# Designing a minibinder for an S1 motif protein

The target is an S1 motif domain-containing protein from Lachnospiraceae.

Target sequence: MNTLQNISDLFLGNQGNRPGVPERKGHLKKYESAFQSGEYMMLSFSRVDSITGDLSQVDEDITVIMPADQINGKPYDLRYRAQKLEDVYCVKVTGIDPVRKVVYVSHQAARLEKRPEIEAELKRYLSKKEKTPVVVKGKVLKIQTKMVKGEPVDTGVWLDLCGVGIPAFIYVGNWKRTFTETLRGKASYGDILDVMVLERVERKGMYYYSCSRKELVQDPWDSKELEEKYHKGDIVKIRCLSKRENHWFGEINGLDDIQVFAEYPSQRHNFAIVPGMEYMGTIYYINASERSLKARVFQALSLEQIASENEIPAEEPGDEGPVYISGEPENQDSGAEEV

Starting binder: DEDEYYDKFYLSLIDEDDLLEILDSLIKMLIHDGFSEEEAKKIVEELKEIMKEFISKTGSDDFESGKLSPEKVDELMKMLNDALIKIVEKKRKK

Folding the sequences together gives this model.
Amino acid sequence: MNTLQNISDLFLGNQGNRPGVPERKGHLKKYESAFQSGEYMMLSFSRVDSITGDLSQVDEDITVIMPADQINGKPYDLRYRAQKLEDVYCVKVTGIDPVRKVVYVSHQAARLEKRPEIEAELKRYLSKKEKTPVVVKGKVLKIQTKMVKGEPVDTGVWLDLCGVGIPAFIYVGNWKRTFTETLRGKASYGDILDVMVLERVERKGMYYYSCSRKELVQDPWDSKELEEKYHKGDIVKIRCLSKRENHWFGEINGLDDIQVFAEYPSQRHNFAIVPGMEYMGTIYYINASERSLKARVFQALSLEQIASENEIPAEEPGDEGPVYISGEPENQDSGAEEV
Amino acid sequence: DEDEYYDKFYLSLIDEDDLLEILDSLIKMLIHDGFSEEEAKKIVEELKEIMKEFISKTGSDDFESGKLSPEKVDELMKMLNDALIKIVEKKRKK
């Protein structure tokens, strides 16, 4: 049980779990108790005032109001006005008018109170020589993209760490263990991600925390089960991630985070390798100590075949990324590190 | 103090495309507040025109990259918010 994880779960872990409409009778006592103790409450709201931006709900005869400047500090920030009403806020009670039966709450007050505590815990966590992975939630703010040789290249994702305004960044090489051609469709504003905090980076009086998604997942090359499940001669589906002059790199369906070295098909097969497309192939080499898996392909799958074979009944998997296809400059030397 | 650093960081991330997405996201809020889809879209288009005019007048620095300074983004947000309020009040009077 880790303090960072608990705080990030408090602020970000309840999104998508909307509190039901309160069934309890409206009593000021629970709000008065939270006001006196400083205890946090988890609330959602049913109305937005399009003029003021204030959020409100009615709990029987009690009106609960979050003033617009108490959401994130600025009442005129349209970015925060457009938040969905189904969002769940961690708030402090900041005022009660028992005559009018109005309760005032603030998400901003909760954020400002917890931010120094989180920073102190991050400092303590990062000072340890041996760090066990701790899951910390962050909210996606933006994909960072740079132009490299006239082409846009996604370099990482900016986050609000714990939802309290602490800047964080996932470098694209820390997104997953295989080549990430694009982050579009994989990270969108408002998404909640699980990360491990790697270090604090300070530059010119500014700072951010460098974070990783991949470090929360066991490296598949360190799994004892890898060579039990995959063997030379196995037939697999391989998606093209990127192309090089004499070979291409793929990822086997069902084997995440291993970059497959793949040969171009012979002229006989009469199909092209295109990023995002899938192929049937055969593993001709696998060696965990060398961290090497190599394949040859013999059949291209059509978009219709890919869509048909990948159709999955609605279930709760952790793995619902869209299939994407992009053209990219091939970079044969950098591996996962790109500036 | 702390809010100032946080605000500057987040404002530095916003470019023109982000502003357009933010304005488009207001359509859902306006519909939830009781406007028709057509009315909400018209309001947002008025805000987009105000944004375009602001950027045109102040975009001598790094205009094509969407690199408004954090201070200019803050000013634009305030202007758009004030305009939203006026437009909504006017339409509510009908």

All structures and binding outcomes here are computed predictions, not measurements.

## The target's Leu141, Leu78 and Ile51 patches

The first mutant gives the binder lysine in place of Leu13, leucine in place of Ile22 and lysine in place of Met77. The original residues touch the target's Leu141/Trp158, Leu78/Arg79 and Tyr76/Leu78, respectively. The combination is likely a large setback. Binder Lys77 gains a salt bridge to target Asp77, but all of these Leu141, Trp158 and Leu78 contacts disappear, suggesting that lost hydrophobic burial outweighs it.

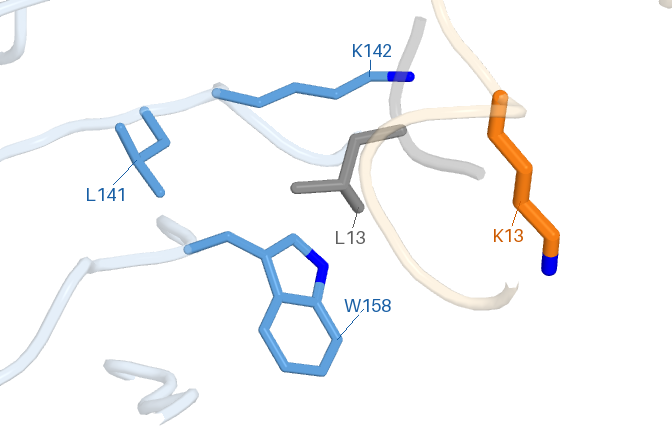
Lysine in place of Leu13 near target Leu141, Lys142 and Trp158, with the old side chain gray, the new orange and the target blue. Here and below, any dashes link polar atoms that lie close in one sampled model; the description keeps to bonds found in a majority of the models.

Next come methionine in place of Leu11, which grazes target Lys74, and glutamate in place of Ile85, which rests on target Ile51. Predicted affinity is similar to that of the parent sequence, the best design so far, which stays. Both replacements touch the same partners, so these sites seem tolerant.

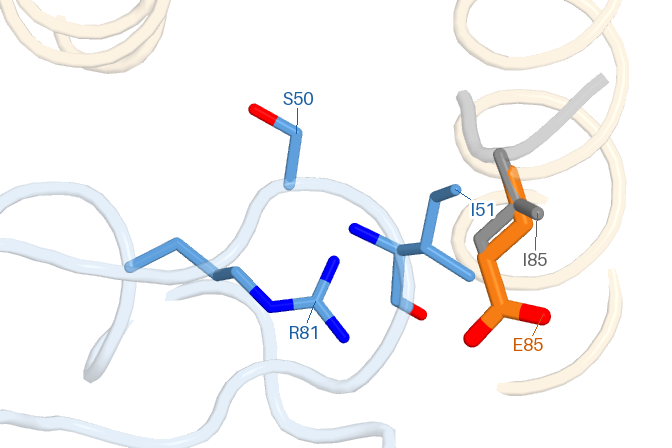
Glutamate in place of Ile85 near target Ser50, Ile51 and Arg81.

Glutamate in place of Lys78 and histidine in place of Leu80 alter residues lying against target Tyr76 and Leu78, respectively. The computed outcome is strongly negative for binding. The mutant cannot be placed reliably, and neither mutation can be singled out.

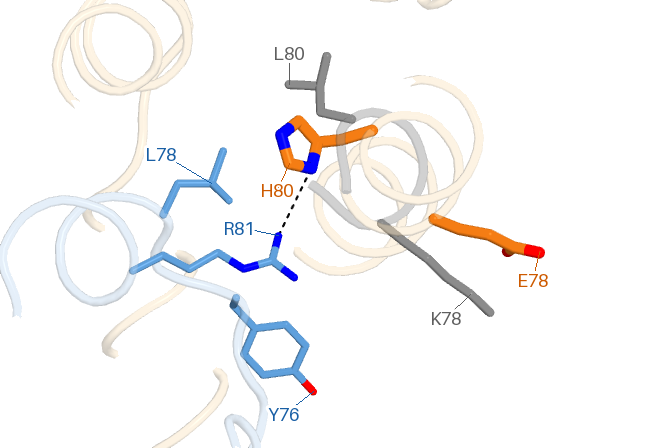
Histidine in place of Leu80 and glutamate in place of Lys78 near target Tyr76, Leu78 and Arg81.

Asparagine in place of Tyr5 accompanies phenylalanine in place of both Leu23 and Leu84. Tyr5 touches target Pro167, Met206 and Tyr207; both leucines graze target Leu78. Predicted affinity is essentially unaltered. Binder Asn5 keeps a backbone hydrogen bond to target Tyr207, while Phe84 meets target Leu78 and Arg81, perhaps offsetting the lost ring.

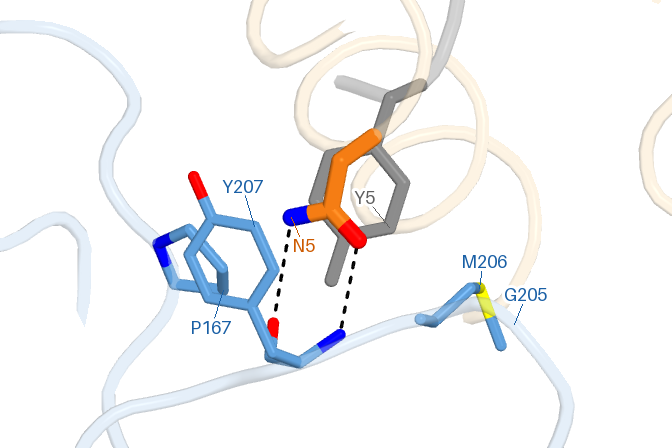
Asparagine in place of Tyr5 near target Pro167, Met206 and Tyr207.

Arginine in place of Ile22 and tyrosine in place of Leu80 both change neighbors of target Leu78. The pair is likely a major setback. No dependable binding position emerges; positive charge near target Arg79, or extra bulk, may be responsible.

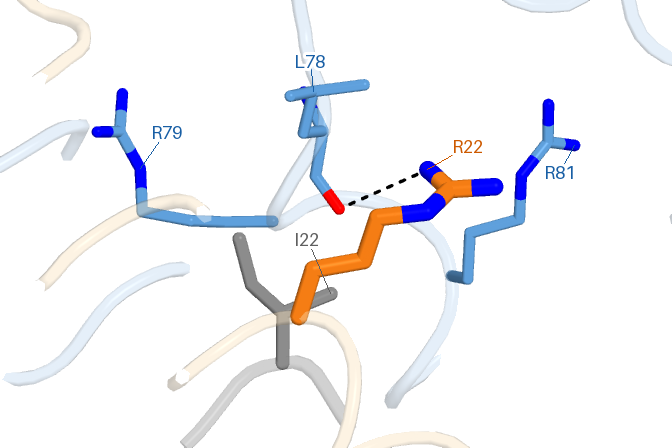
Arginine in place of Ile22 near target Leu78, Arg79 and Arg81.

The binder's last helix now takes glutamate in place of Leu84, leucine in place of Glu89 and tryptophan in place of Arg92. These positions respectively graze target Arg81, touch Ile51 and hydrogen-bond to Ser50. Predicted affinity is lower than the parent's. Binder Glu84 pairs with target Arg81, but Trp92 finds no steady partner and Leu80 leaves target Leu78, losses that may outweigh the salt bridge.

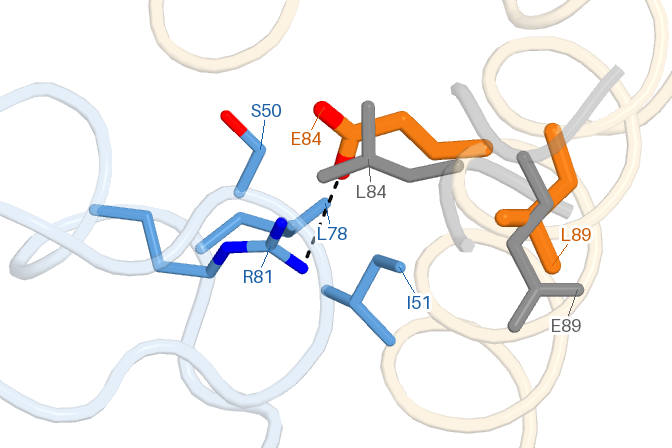
Glutamate in place of Leu84 and leucine in place of Glu89 near target Ser50, Ile51 and Arg81.

## The binder's first two helices

Leucine in place of Asp7, tryptophan in place of Leu13 and serine in place of Asp33 change residues touching target Lys74, Leu141/Trp158 and Ser50, respectively. The computed result is sharply negative for binding. The complex is too uncertain to interpret, although position 13 may need leucine's size as well as its hydrophobicity.

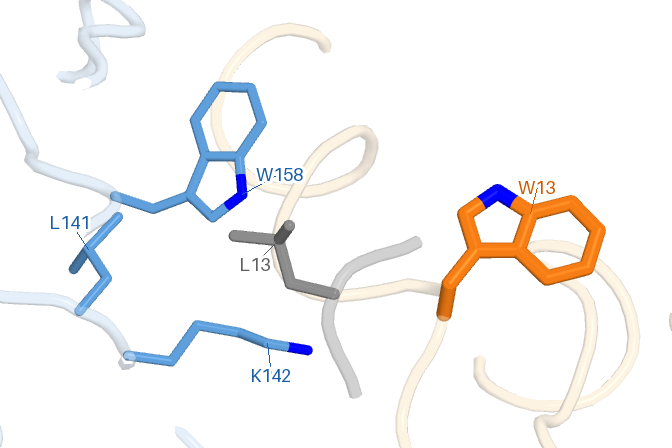
Tryptophan in place of Leu13 near target Leu141, Lys142 and Trp158.

Another mutant has tyrosine in place of both Ile14, which brushes target Arg79, and Asp33, which hydrogen-bonds to target Ser50. Predicted affinity is compromised. The tyrosines hydrogen-bond to target Arg79 and the Val48 backbone, but apparently cannot repay losing the Ser50 bond and binder Asp15's salt bridge to target Lys142.

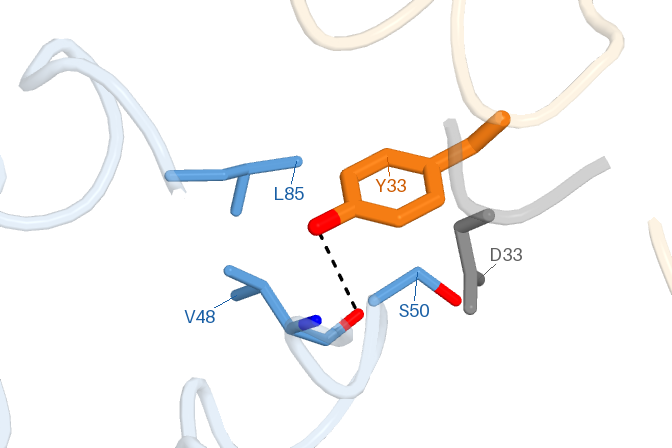
Tyrosine in place of Asp33 near target Val48, Ser50 and Leu85.

Glutamate in place of Tyr5 removes the ring beside target Pro167, Met206 and Tyr207, while serine in place of His32 shortens a neighbor of target Leu85. This is likely a wash. Neither replacement makes substantial contact, so both original side chains appear dispensable here.

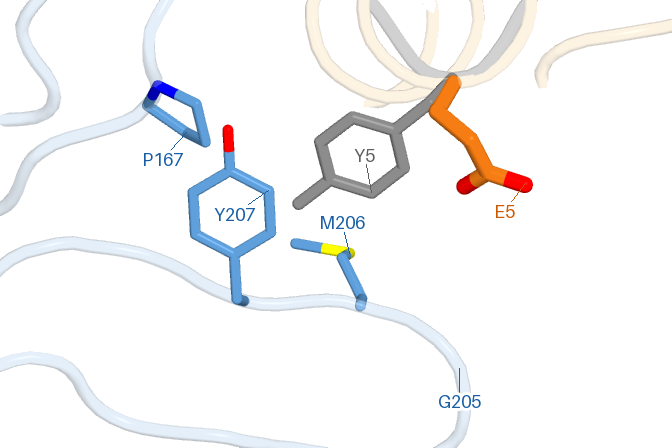
Glutamate in place of Tyr5 near target Gly205, Met206 and Tyr207.

## Around the target's Tyr76, Arg81 and Ala82

Asparagine in place of Ser25, which skims target Ala82, comes with leucine in place of Asn81, which touches target Tyr76 and hydrogen-bonds to Arg81. Predicted affinity is higher, and this mutant becomes the parent sequence. Binder Asn25 settles against target Ala82, and Leu81 spans target Tyr76, Leu78 and Arg81. Better nonpolar packing plausibly helps, though either mutation could contribute.

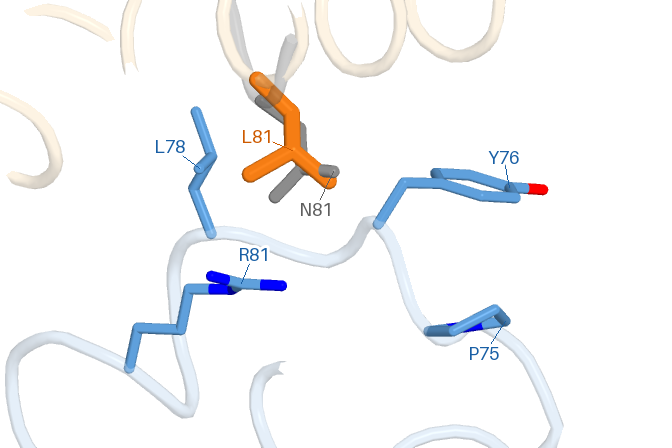
Leucine in place of Asn81 near target Tyr76, Leu78 and Arg81.

In this parent, binder Leu26 touches target Arg81 and Ala82, and His32 touches target Arg47. With valine in place of Leu26 and serine in place of His32, the computed outcome is negative for binding. Serine loses contact, and valine only skims target Ala82. Since that serine was tolerated earlier, valine's shorter reach is the likelier cause.

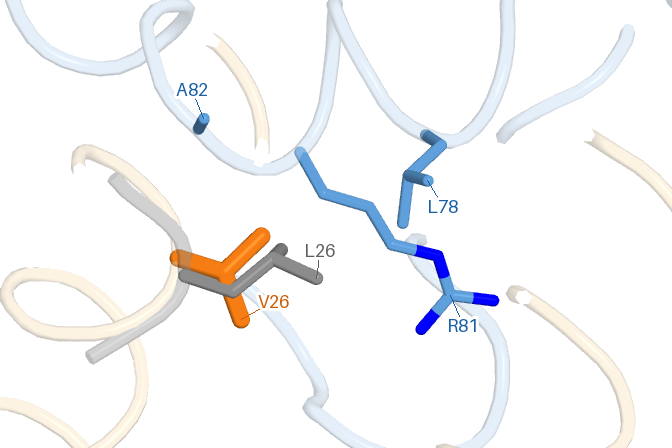
Valine in place of Leu26 near target Leu78, Arg81 and Ala82.

Tyrosine in place of Asp7 joins serine in place of His32 and methionine in place of Leu84. Asp7 forms a salt bridge with target Lys74, His32 touches target Arg47, and Leu84 has no steady partner. Predicted affinity is improved, and all three mutations enter the parent sequence. Binder Tyr7 covers target Lys74, Tyr76 and Asp77 and hydrogen-bonds to Asp77, while Glu4 takes over the salt bridge. Ser32 and Met84 make little or no contact, making tyrosine the probable, though unisolated, contributor.

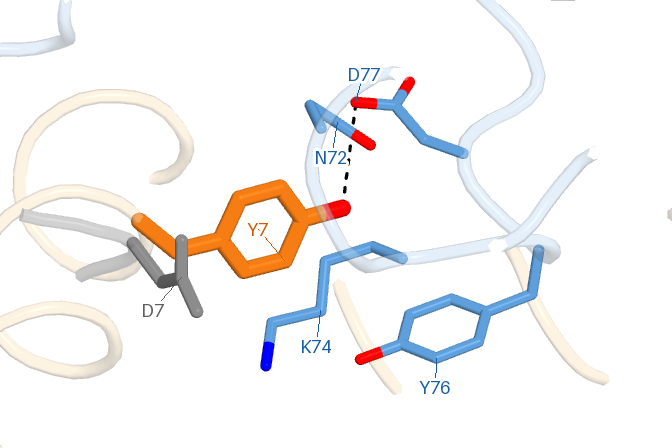
Tyrosine in place of Asp7 near target Lys74, Tyr76 and Asp77.

## The binder's aromatic face and acidic neighbors

Tryptophan in place of Tyr10 comes with glutamine in place of Asp15 and tyrosine in place of Leu26. The originals respectively hydrogen-bond to target Asp77, pair with Lys142 and touch Arg81/Ala82. Together they are likely a severe setback. Binder Trp10 reaches widely across target Leu141, Trp158 and Pro167, but the Asp77 hydrogen bonds and Asp15's salt bridge vanish. Binder Leu13 also leaves target Leu141, suggesting crowding.

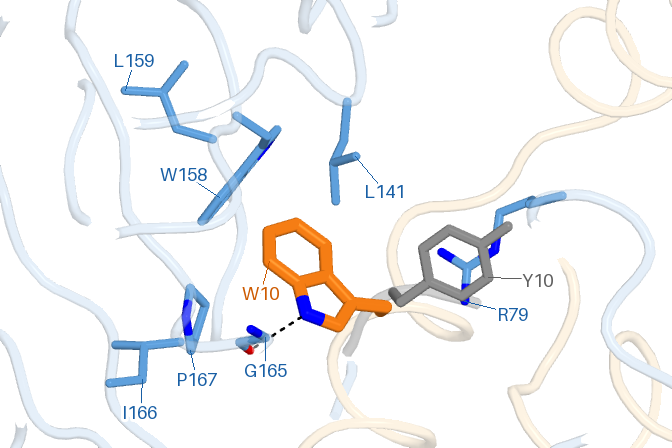
Tryptophan in place of Tyr10 near target Arg79, Leu141, Trp158 and Pro167.

Next are lysine in place of Tyr6, asparagine in place of Tyr10 and glutamate in place of Met29. The tyrosines hydrogen-bond to target Glu119/Tyr207 and Asp77, respectively; methionine touches target Val48 and Ser50. Predicted affinity is far lower. No reliable arrangement emerges, perhaps because so much nonpolar surface is removed.

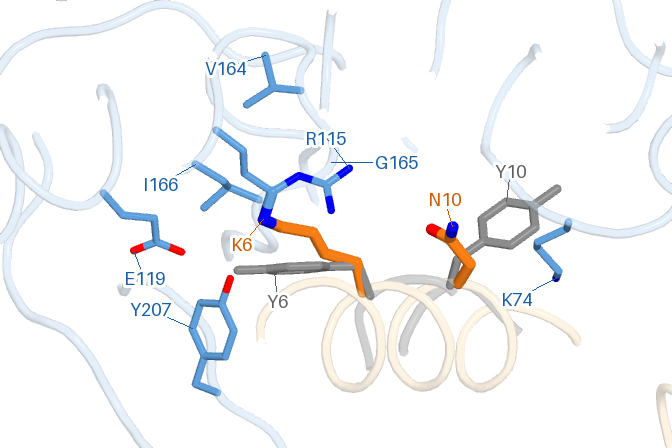
Lysine in place of Tyr6 and asparagine in place of Tyr10 near target Arg115, Glu119 and Tyr207.

Aspartate in place of Phe9 accompanies glutamate in place of Asp15 and isoleucine in place of Asp33. Phe9 lies against target Leu141, Trp158 and Pro167; the original aspartates pair with target Lys142 and Arg47. The computed outcome is heavily negative for binding. Placement is uncertain, but charge in Phe9's hydrophobic site is a plausible cause.

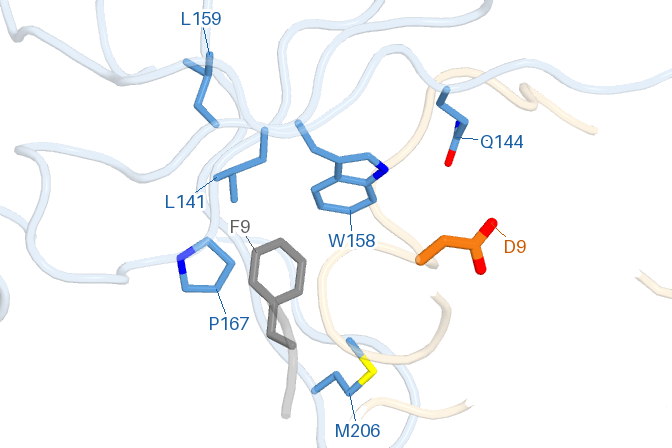
Aspartate in place of Phe9, overlaid on the parent's pose, near target Leu141, Trp158 and Pro167.

Asparagine in place of Tyr5 returns, with lysine in place of Asp18 and alanine in place of Leu80. The originals respectively touch target Pro167/Met206/Tyr207, pair with Arg79/Lys142 and touch Leu78. Predicted affinity is compromised. Binder Asn5 makes only glancing contact, Ala80 still meets target Leu78, and Lys18 shifts to target Tyr189. Given the earlier tolerance at position 5, the lost salt bridges are a likelier explanation.

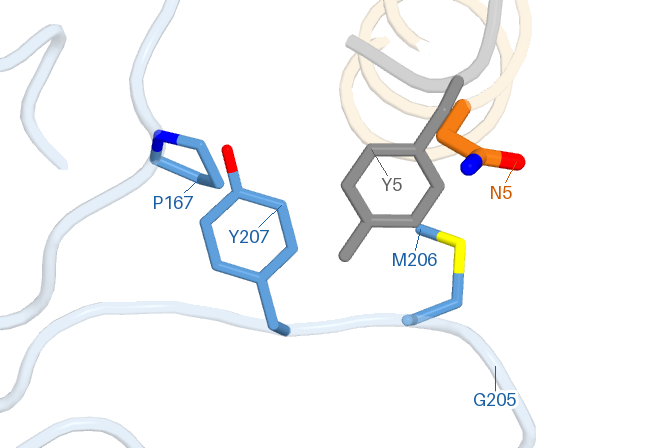
Asparagine in place of Tyr5 near target Gly205, Met206 and Tyr207.

Glutamate in place of Asp18 lengthens the partner of target Arg79 and Lys142, while glutamine in place of Leu26 alters the residue against target Arg81 and Ala82. This is likely a large setback. Binder Glu18 retains only target Lys142, Gln26 turns toward target Leu78, and Tyr7 and Tyr10 lose their hydrogen bonds to target Asp77. Precise side-chain fit seems to matter.

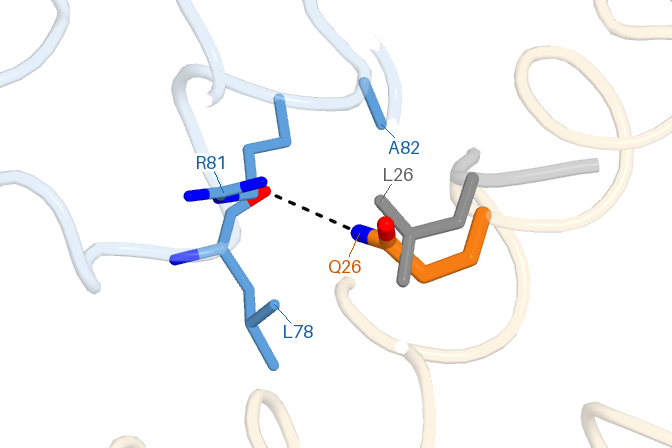
Glutamine in place of Leu26 near target Leu78, Arg81 and Ala82.

## What this target wants

The best design carries Tyr7, Asn25, Ser32, Leu81 and Met84. It is predicted to bind far better than the start, with a confidently modelled interface.

Final binder: DEDEYYYKFYLSLIDEDDLLEILDNLIKMLISDGFSEEEAKKIVEELKEIMKEFISKTGSDDFESGKLSPEKVDELMKMLLDAMIKIVEKKRKK

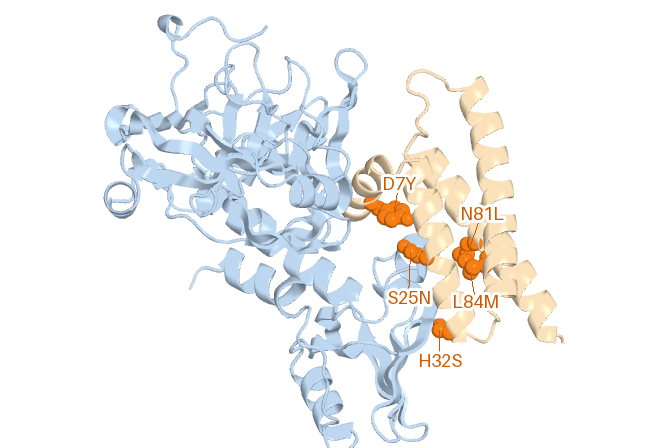
The final complex, with the target pale blue, the binder pale orange and changed side chains as orange spheres.

The predictions favor hydrophobic binder residues on two patches: Phe9 and Leu13 against target Leu141 and Trp158, and Ile22, Leu26, Leu80 and Leu81 around target Leu78, Arg81 and Ala82. They favor tyrosines at binder positions 6, 7 and 10, combining packing with hydrogen bonds to target Glu119, Tyr207 or Asp77. Aspartates suit binder positions 15, 18 and 33, facing target Lys142, Arg79 and Arg47. Binder positions 5, 11, 32 and 85 appear more forgiving.

Because mutations came in groups, these individual preferences remain inferences. The predictions argue against adding charge to the hydrophobic patches, reversing binder Asp18's charge, or resizing Leu13, Leu26 and Leu80, and they do not reward new contacts that displace well-fitted ones.